User: How does this starting nanobody sit on its target, a PqqD family protein from Bacillus?

Target: MNITYVKKDSVVFTEVDGEAVLLDTKAGTYFGLDEMGSFVWRQIENKLNADEIIELVKDNYEIDSSQLDIIKNDIGSFLSKLEEKSLVYQGDQK

Starting nanobody: QVQLVESGGALVQPGGSLRLSCAASGFVSSINTIRWYRQAPGKEREWVAAIKFVRNVATYEDSVKGRFTISRDDARNTVYLQMNSLKPEDTAVYYCAALDERGFFIPVRPEDYKHWGQGTQVTVSS

This is the structural model for those sequences.
């Protein structure tokens, strides 16, 4: 089952003091992202599913196979936290 | 635990140069970003520069661009802030902070950072 997370319309990606920030303009809340978080967020904006995001991270950061399970777990946890923070929701794509 | 120690602060004349060091020890393999802040008397602590260890991307506050350079020595677990063309308004206590969040989120506000050095005083005066 491929999960596609969809950003909420109220959430914008911006920058504060050199750090990437997600701002929920409706809730008035904001969250900082490191470089990996920013990269993954851009893929969410491009509507990639979780598996596609993992592959792009693997290729862009030259992750070898020995570290792949760690990165999959980290990306999965990040996506779940985005949902917990109400920044994304799970799409209905299969 | 991560411990940070700043050093290199001094009294210098306008136009002078200094290099600050932020030496990290302890659980250093988890650090992914070092940020420099400064606090002048009677002012709030403000961001100066940052280096992200992934790709060694450096960013700077507008007023220090072209004058300050941040760099990293992995072998010594140390980040440097080279400060050139110093001005009286650069007078402050300079602090480094380490970000070690693994979950791709980082704190936005400095008051939420967990790892700070004790600061080093830079004074630019005739």
């Amino acid at each position: 089952m491929n999960i596609t997370y969809v950003k909420k319309d109220s959430v914008v990606f911006t920058e504060v003091d050199g750090e990437a920030v997600l701002l929920d303009t409706k809730a008035g809340t904001y969250f900082g992202l490191d470089e990996m978080g920013s990269f993954v967020w851009r893929q969410i904006e491009n509507k990639l599913n979780a598996d596609e995001i993992i592959e792009l991270v693997k290729d862009n950061y030259e992750i070898d196979s020995s570290q792949l399970d760690i990165i999959k777990n980290d990306i999965g946890s990040f996506l779940s936290k985005l949902e917990e923070k109400s920044l994304v929701y799970q799409g209905d794509q299969k | 635990q991560v411990q940070l120690v700043e050093s290199g602060g001094a009294l210098v004349q306008p136009g002078g140069s200094l290099r600050l060091s932020c030496a990290a020890s302890g659980f250093v393999s988890s650090i992914n970003t070092i940020r420099w802040y400064r606090q002048a008397p009677g002012k709030e602590r403000e961001w100066v520069a940052a280096i992200k260890f992934v790709r060694n991307v450096a960013t700077y506050e507008d007023s220090v661009k072209g004058r300050f350079t941040i760099s990293r020595d992995d072998a010594r677990n140390t980040v440097y802030l080279q400060m050139n063309s110093l001005k009286p308004e650069d007078t402050a206590v300079y602090y480094c902070a380490a970000l070690d969040e693994r979950g791709f989120f980082i704190p936005v506000r400095p008051e939420d950072y967990k790892h700070w050095g004790q600061g080093t005083q830079v004074t630019v005066s005739s």

Reply: Its CDR3 runs along a target strand, with Phe104 and Ile106 making backbone hydrogen bonds to target Asp34 and Gly32. Binder Phe104 and Phe105 lie against a largely hydrophobic surface around target Phe78, and Val108 covers target Val21, Tyr30 and Phe31. Binder Arg35 and Lys52 form salt bridges with target Glu19, and Arg55 forms one with target Glu35.

Numbering is sequential along each chain and follows no antibody scheme. All structures and binding outcomes here are computed rather than measured.

User: What happens in the first trial, Arg35→Lys/Phe104→His?

Reply: The pair is expected to enhance affinity, and the variant becomes the current lead. In CDR1, Lys35 keeps the salt bridge to target Glu19 and the hydrogen bond to the Asp17 backbone. His104 gives up contact with target Gly37 and Ile75 but adds hydrogen bonds to Asp34 and Asp74. Binder Tyr37, Trp47 and Lys52 also gain hydrogen bonds to the target's Asp17–Gly18 loop. Neither mutation can be credited alone.

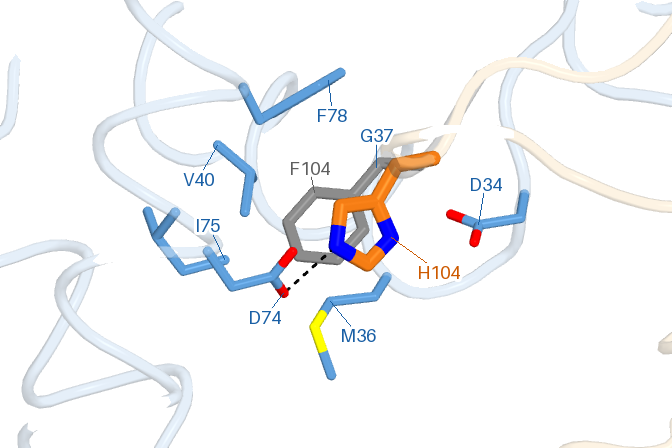
Phe104→His near target Asp34, Asp74 and Phe78, with the old side chain gray, the new one orange and target residues blue. In every panel, a dashed line is a polar contact in that particular model; the text goes by what most predictions agree on, which may be fewer bonds.

User: What about Arg109→Leu in CDR3?

Reply: Predicted affinity is about the same, so the current lead stays. Arginine touches and hydrogen-bonds to target Tyr30, while leucine keeps only the contact. That hydrogen bond seems to contribute little.

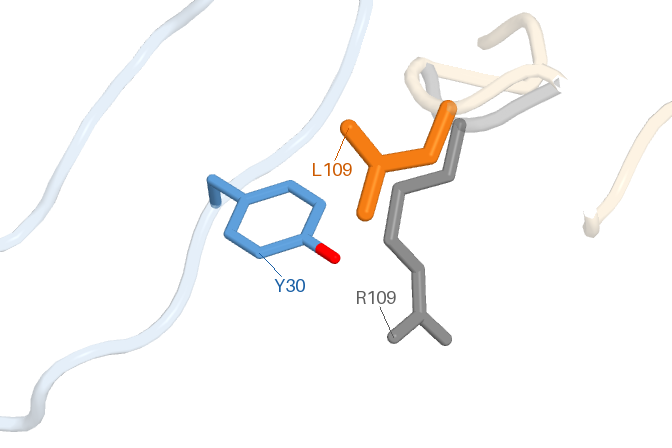
Arg109→Leu beside target Tyr30.

User: And Lys35→Gly/Arg109→Met?

Reply: This variant is expected to be a far weaker binder. It cannot be placed reliably on the target, so its contacts are unknown. Glycine has no side chain to pair with target Glu19, and position 109 tolerates leucine, which makes losing Lys35 the likelier cause, though the trial does not isolate it.

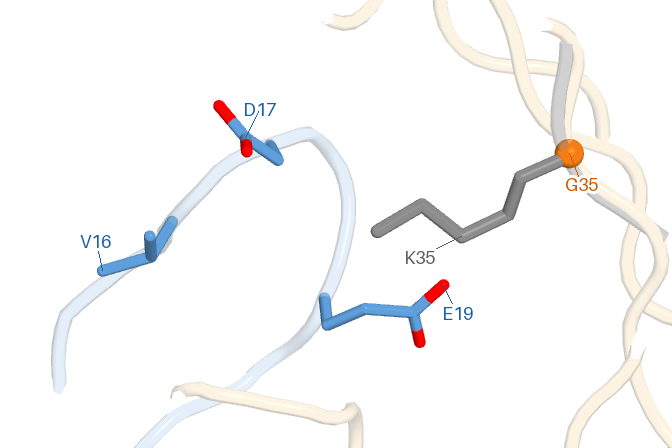
Lys35→Gly near target Val16, Asp17 and Glu19, with the variant laid onto the earlier design's pose.

User: How does Thr59→Asp in CDR2 fare?

Reply: It is expected to reduce affinity. Threonine only grazes target Glu15 and Gly18. Aspartate rests against Gly18 but brings a negative charge close to Glu15, and the repulsion probably outweighs the added contact.

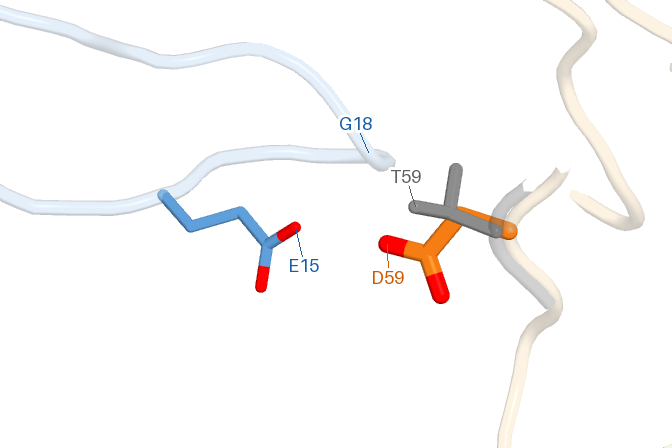
Thr59→Asp beside target Glu15 and Gly18.

User: What does Gly103→Arg do in CDR3?

Reply: The variant is predicted to bind more weakly. Both residues merely brush target Phe78, so the contacts do not explain the result. Glycine may allow a loop shape that other residues adopt less easily.

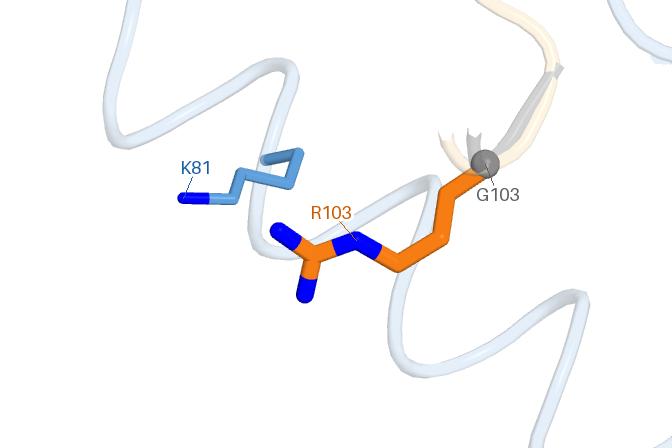
Gly103→Arg near target Lys81.

User: And Val108→Asn, further along that loop?

Reply: It is expected to reduce affinity sharply. Valine lies against target Val21, Tyr30 and Phe31, whereas the asparagine variant has no dependable modelled position. A polar amide probably suits this hydrophobic patch poorly, since burying it costs hydrogen bonds to water.

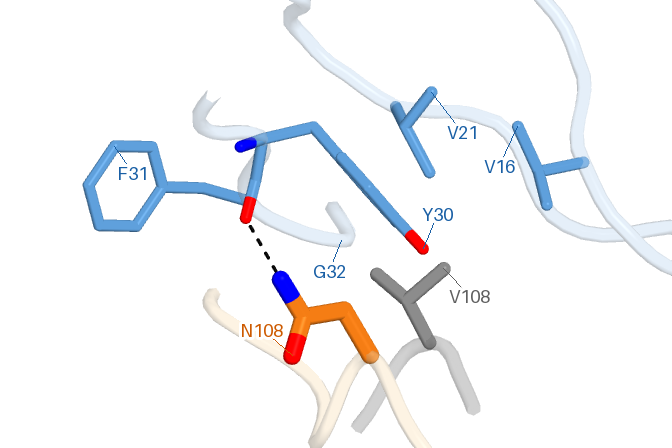
Val108→Asn near target Val21, Tyr30 and Phe31.

User: What comes of Arg55→Tyr in CDR2?

Reply: This variant is predicted to bind more tightly and becomes the current lead, keeping Lys35 and His104. In the previous lead, Arg55 hydrogen-bonds to the backbone of target Asn60. Tyrosine instead nestles among target Met36, Ile63, Ile70 and Ile71 and hydrogen-bonds to Asp74. A ring with a polar tip seems well suited to a hydrophobic patch with an acidic edge.

The pose also shifts, which may contribute. Binder Lys52 gains a salt bridge to target Asp34 and Tyr37 a hydrogen bond to target Glu19, while Lys35 loses its hold on target Asp17.

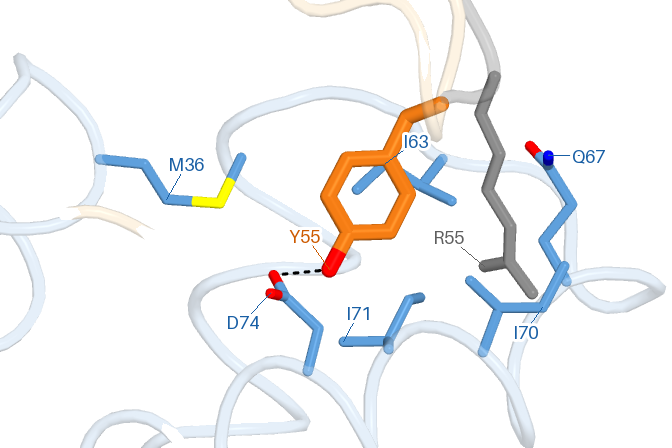
Arg55→Tyr among target Met36, Ile70, Ile71 and Asp74, with the old binder laid onto the new pose.

User: How about Val54→Tyr/Phe105→Asn?

Reply: The result is expected to be a much weaker binder. In CDR2, Tyr54 reaches target Ile70 and Asp74, where valine hardly meets the surface. Asn105 keeps contact with target Phe31 and hydrogen-bonds to the Gly32 backbone, but loses Leu33, Phe78, Lys81, Leu82 and Lys85. Emptying that pocket is the likely cost, although the mutations are not separated.

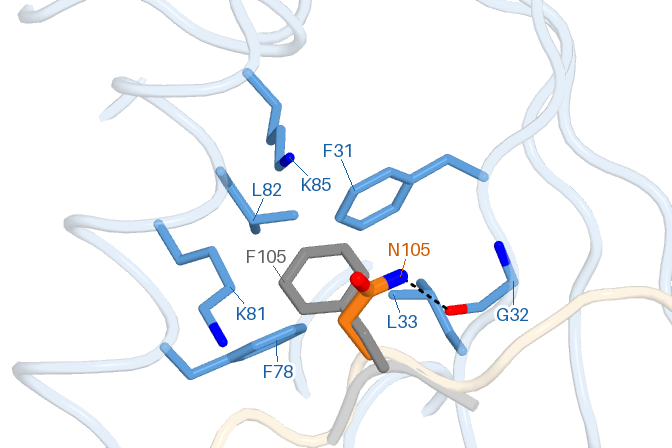
Phe105→Asn among target Phe31, Leu33, Phe78 and Leu82.

User: What about Phe105→Tyr alone?

Reply: It is predicted to bind far more weakly. Tyrosine keeps most of the pocket contacts and hydrogen-bonds to the backbone of target Leu82, but loses Phe31. The new bond may not repay the cost of fitting a hydroxyl into a nonpolar space.

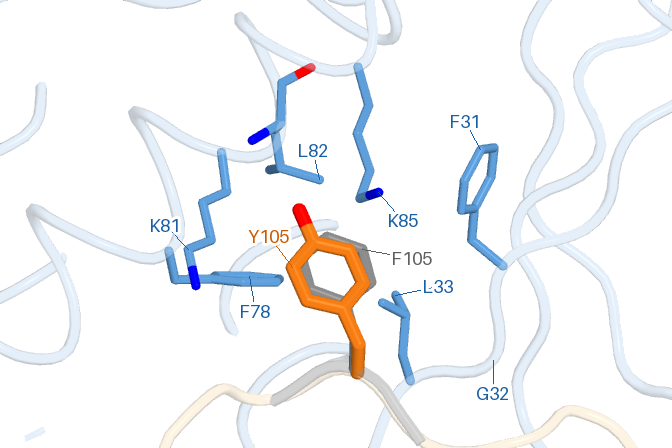
Phe105→Tyr among target Phe31, Phe78 and Leu82.

User: What is the effect of Ile106→Lys?

Reply: This mutation is expected to reduce affinity. Lysine preserves the backbone bond to target Gly32 and the contacts with Leu33 and Asp34, and adds a salt bridge to Glu19. However, binder Lys35 and Tyr37 lose their own bonds to that glutamate, so the new bridge appears to displace existing interactions.

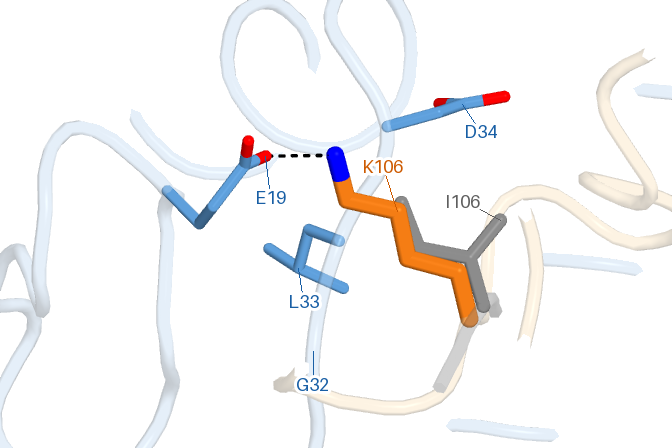
Ile106→Lys beside target Glu19, Gly32, Leu33 and Asp34.

User: And Phe105→Trp?

Reply: This is expected to be a far weaker binder. Tryptophan touches everything phenylalanine does, plus target Leu87, while binder Tyr55 and Val57 lose contact with target Ile63. The contacts hardly explain so large a drop, but the bulkier ring may disturb how the nanobody seats.

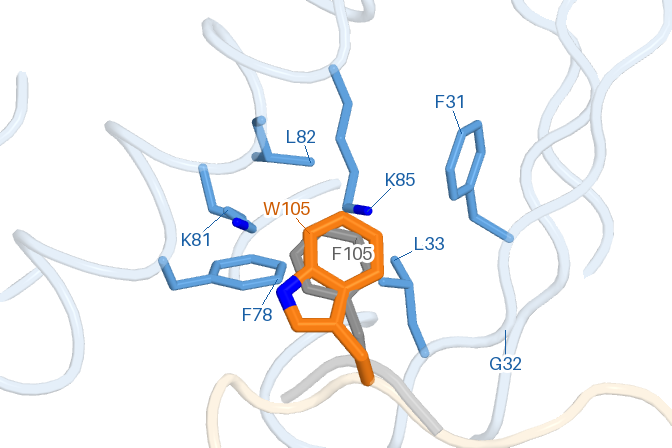
Phe105→Trp among target Phe31, Leu33, Phe78 and Lys85.

User: How does Val57→Trp/Val108→His turn out?

Reply: The pair is expected to reduce affinity greatly. In CDR2, Trp57 keeps target Tyr61 and trades Ile63 for Met36. His108 touches target Val21 in place of Tyr30 and Phe31, and binder Tyr37 loses its bond to target Glu19. As with asparagine, a polar residue at 108 may be the problem, though Trp57 could share the blame.

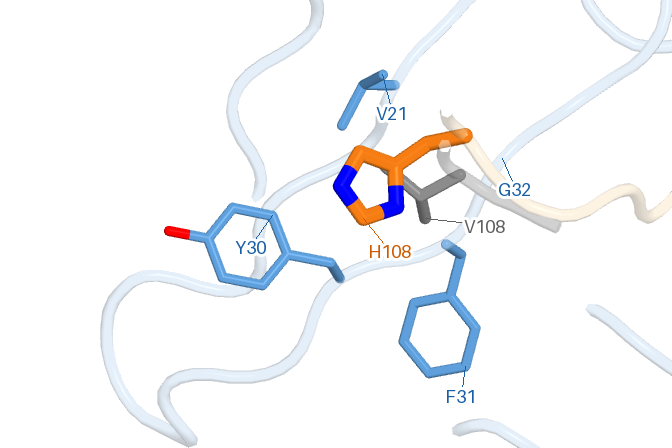
Val108→His near target Val21, Tyr30 and Phe31.

User: What happens with His104→Phe?

Reply: The variant is predicted to bind much more tightly and becomes the current lead, with Lys35 and Tyr55 retained. Phenylalanine, the starting residue, keeps the backbone bond to target Asp34 and contact with Met36, Gly37, Asp74 and Phe78, and also reaches Ile75. Histidine's side-chain hydrogen bonds disappear, suggesting that hydrophobic filling matters more here. This also hints that Lys35 drives the first trial's gain, although the pose differs.

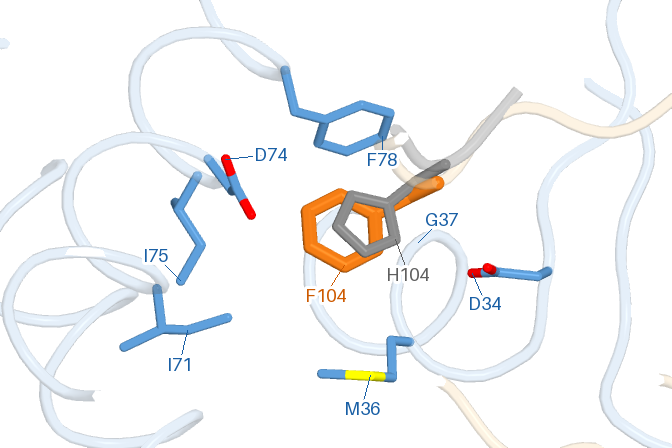
His104→Phe among target Met36, Asp74, Ile75 and Phe78.

User: What about Gly103→Ser/Phe104→Ser?

Reply: Together they are expected to reduce affinity. Ser103 only skims target Asp34 and Lys81. Ser104 adds hydrogen bonds to target Asp34 and the Gly37 backbone but no longer reaches Met36, Asp74 or Ile75. Polar bonds again seem a poor exchange for the ring, though losing Gly103 may also matter.

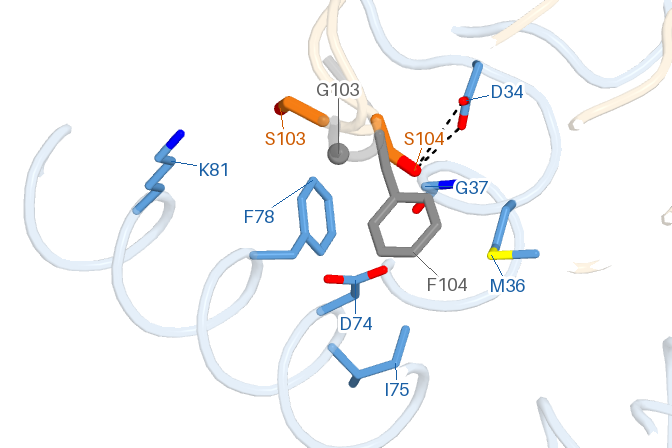
Gly103→Ser/Phe104→Ser near target Asp34, Gly37, Phe78 and Lys81.

User: And Lys52→Tyr/Phe104→Asn?

Reply: This design is predicted to bind much more weakly. In CDR2, Tyr52 touches target Asp34 and Met36 but cannot form lysine's salt bridge to Asp34. Asn104 hydrogen-bonds to that aspartate while losing target Met36, Asp74 and Ile75. Either the lost charge or the lost ring could be responsible, or both.

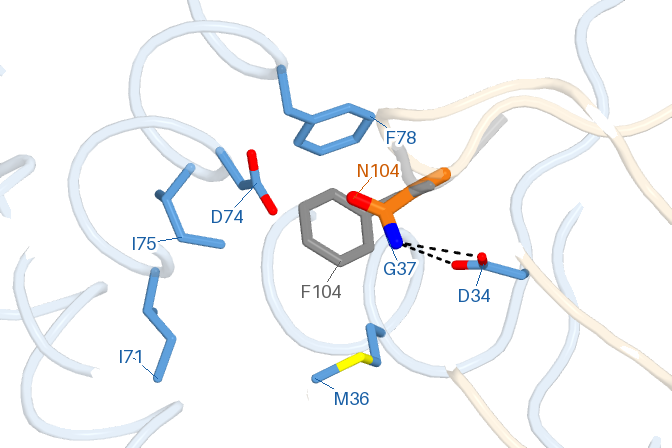
Phe104→Asn among target Asp34, Met36, Ile75 and Phe78.

User: How does Phe104→Tyr/Ile106→Leu compare?

Reply: It is expected to be a weaker binder than the current lead. The backbone bonds survive, as do most contacts, but Tyr104 lies less closely against target Asp34 and Leu106 loses target Glu19. These small differences give no clear explanation, and neither mutation is tested alone.

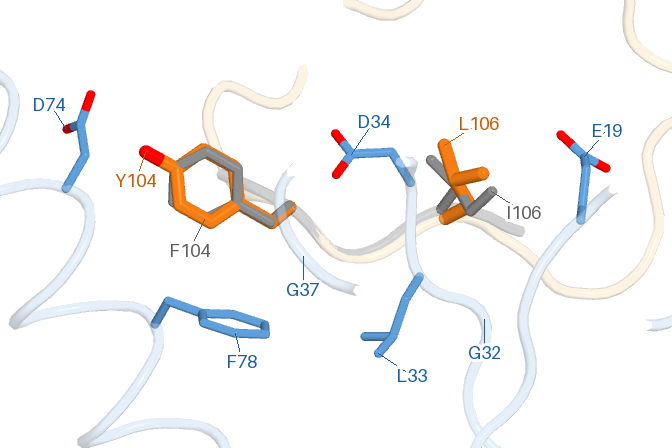
Phe104→Tyr/Ile106→Leu near target Glu19, Gly32, Asp34 and Phe78.

User: What does Phe105→Tyr do now that its neighbor is Phe104?

Reply: It is again expected to reduce affinity sharply. This time tyrosine keeps target Phe31, Phe78 and Lys81 but loses Leu33, Leu82 and Lys85. The same outcome in both backgrounds suggests that the pocket accommodates the hydroxyl poorly.

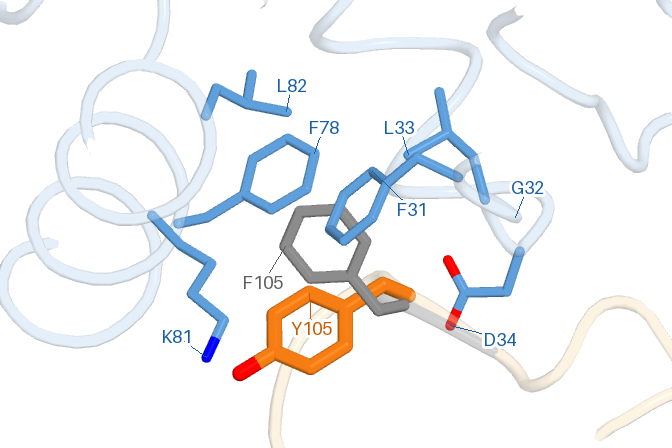
Phe105→Tyr among target Phe31, Leu33, Phe78 and Lys81.

User: And Tyr55→Ile?

Reply: The variant is predicted to bind far more weakly. Isoleucine still meets target Met36, Ile70 and Ile71, but loses both the contact and the hydrogen bond with Asp74. Binder Trp47 also leaves target Asp17. Hydrophobicity alone seems insufficient at 55, where tyrosine's reach, its hydroxyl or both probably matter.

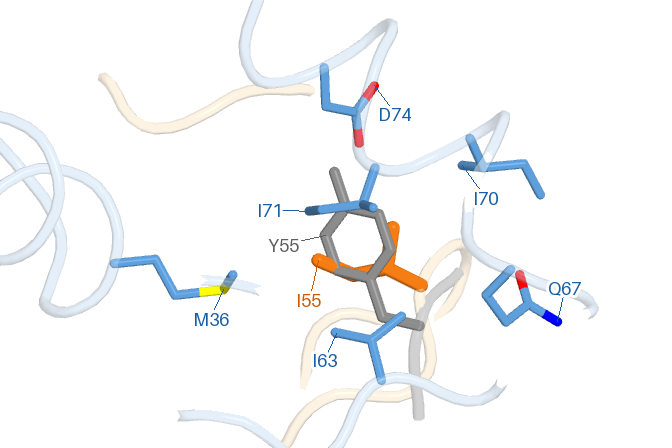
Tyr55→Ile among target Met36, Ile70, Ile71 and Asp74.

User: Which design ranks best overall, and what does this target want from a binder?

Reply: The best differs from the start by Arg35→Lys/Arg55→Tyr and is expected to be a much stronger binder.

Its sequence is: QVQLVESGGALVQPGGSLRLSCAASGFVSSINTIKWYRQAPGKEREWVAAIKFVYNVATYEDSVKGRFTISRDDARNTVYLQMNSLKPEDTAVYYCAALDERGFFIPVRPEDYKHWGQGTQVTVSS

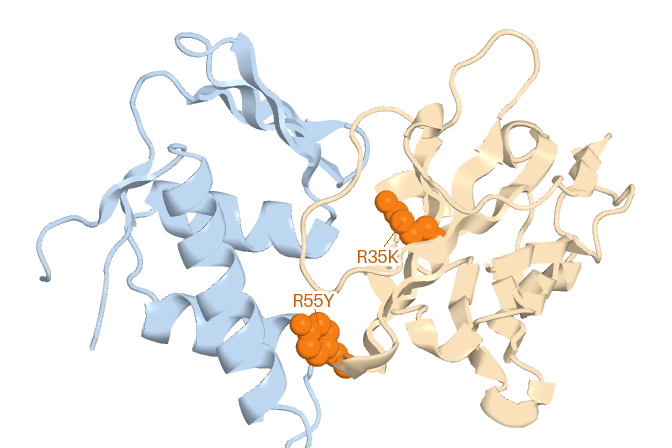
The final complex, with the target pale blue, the binder pale orange and the side chains that differ from the start as orange spheres.

The predictions favor a hydrophobic CDR3 whose backbone pairs with target Gly32 and Asp34. They prefer phenylalanine at both 104 and 105, against the helix carrying target Phe78, with 105 looking especially strict. They also favor Ile106 along the strand and a small nonpolar Val108 against target Tyr30 and Phe31.

Around that core, they favor Tyr55 spanning from the target's Met36, Ile70 and Ile71 patch to Asp74, and positive charges at binder 35 and 52 facing target Glu19 and Asp34, though the evidence for those charges comes from paired mutations. Position 109 accepts either arginine or leucine.

They disfavor polar replacements at 104, 105 and 108, a larger ring at 105, lysine at 106, isoleucine at 55, arginine in place of Gly103, and an acidic residue at 59 beside target Glu15. In these models, an added hydrogen bond or salt bridge does not reliably make up for lost hydrophobic fit.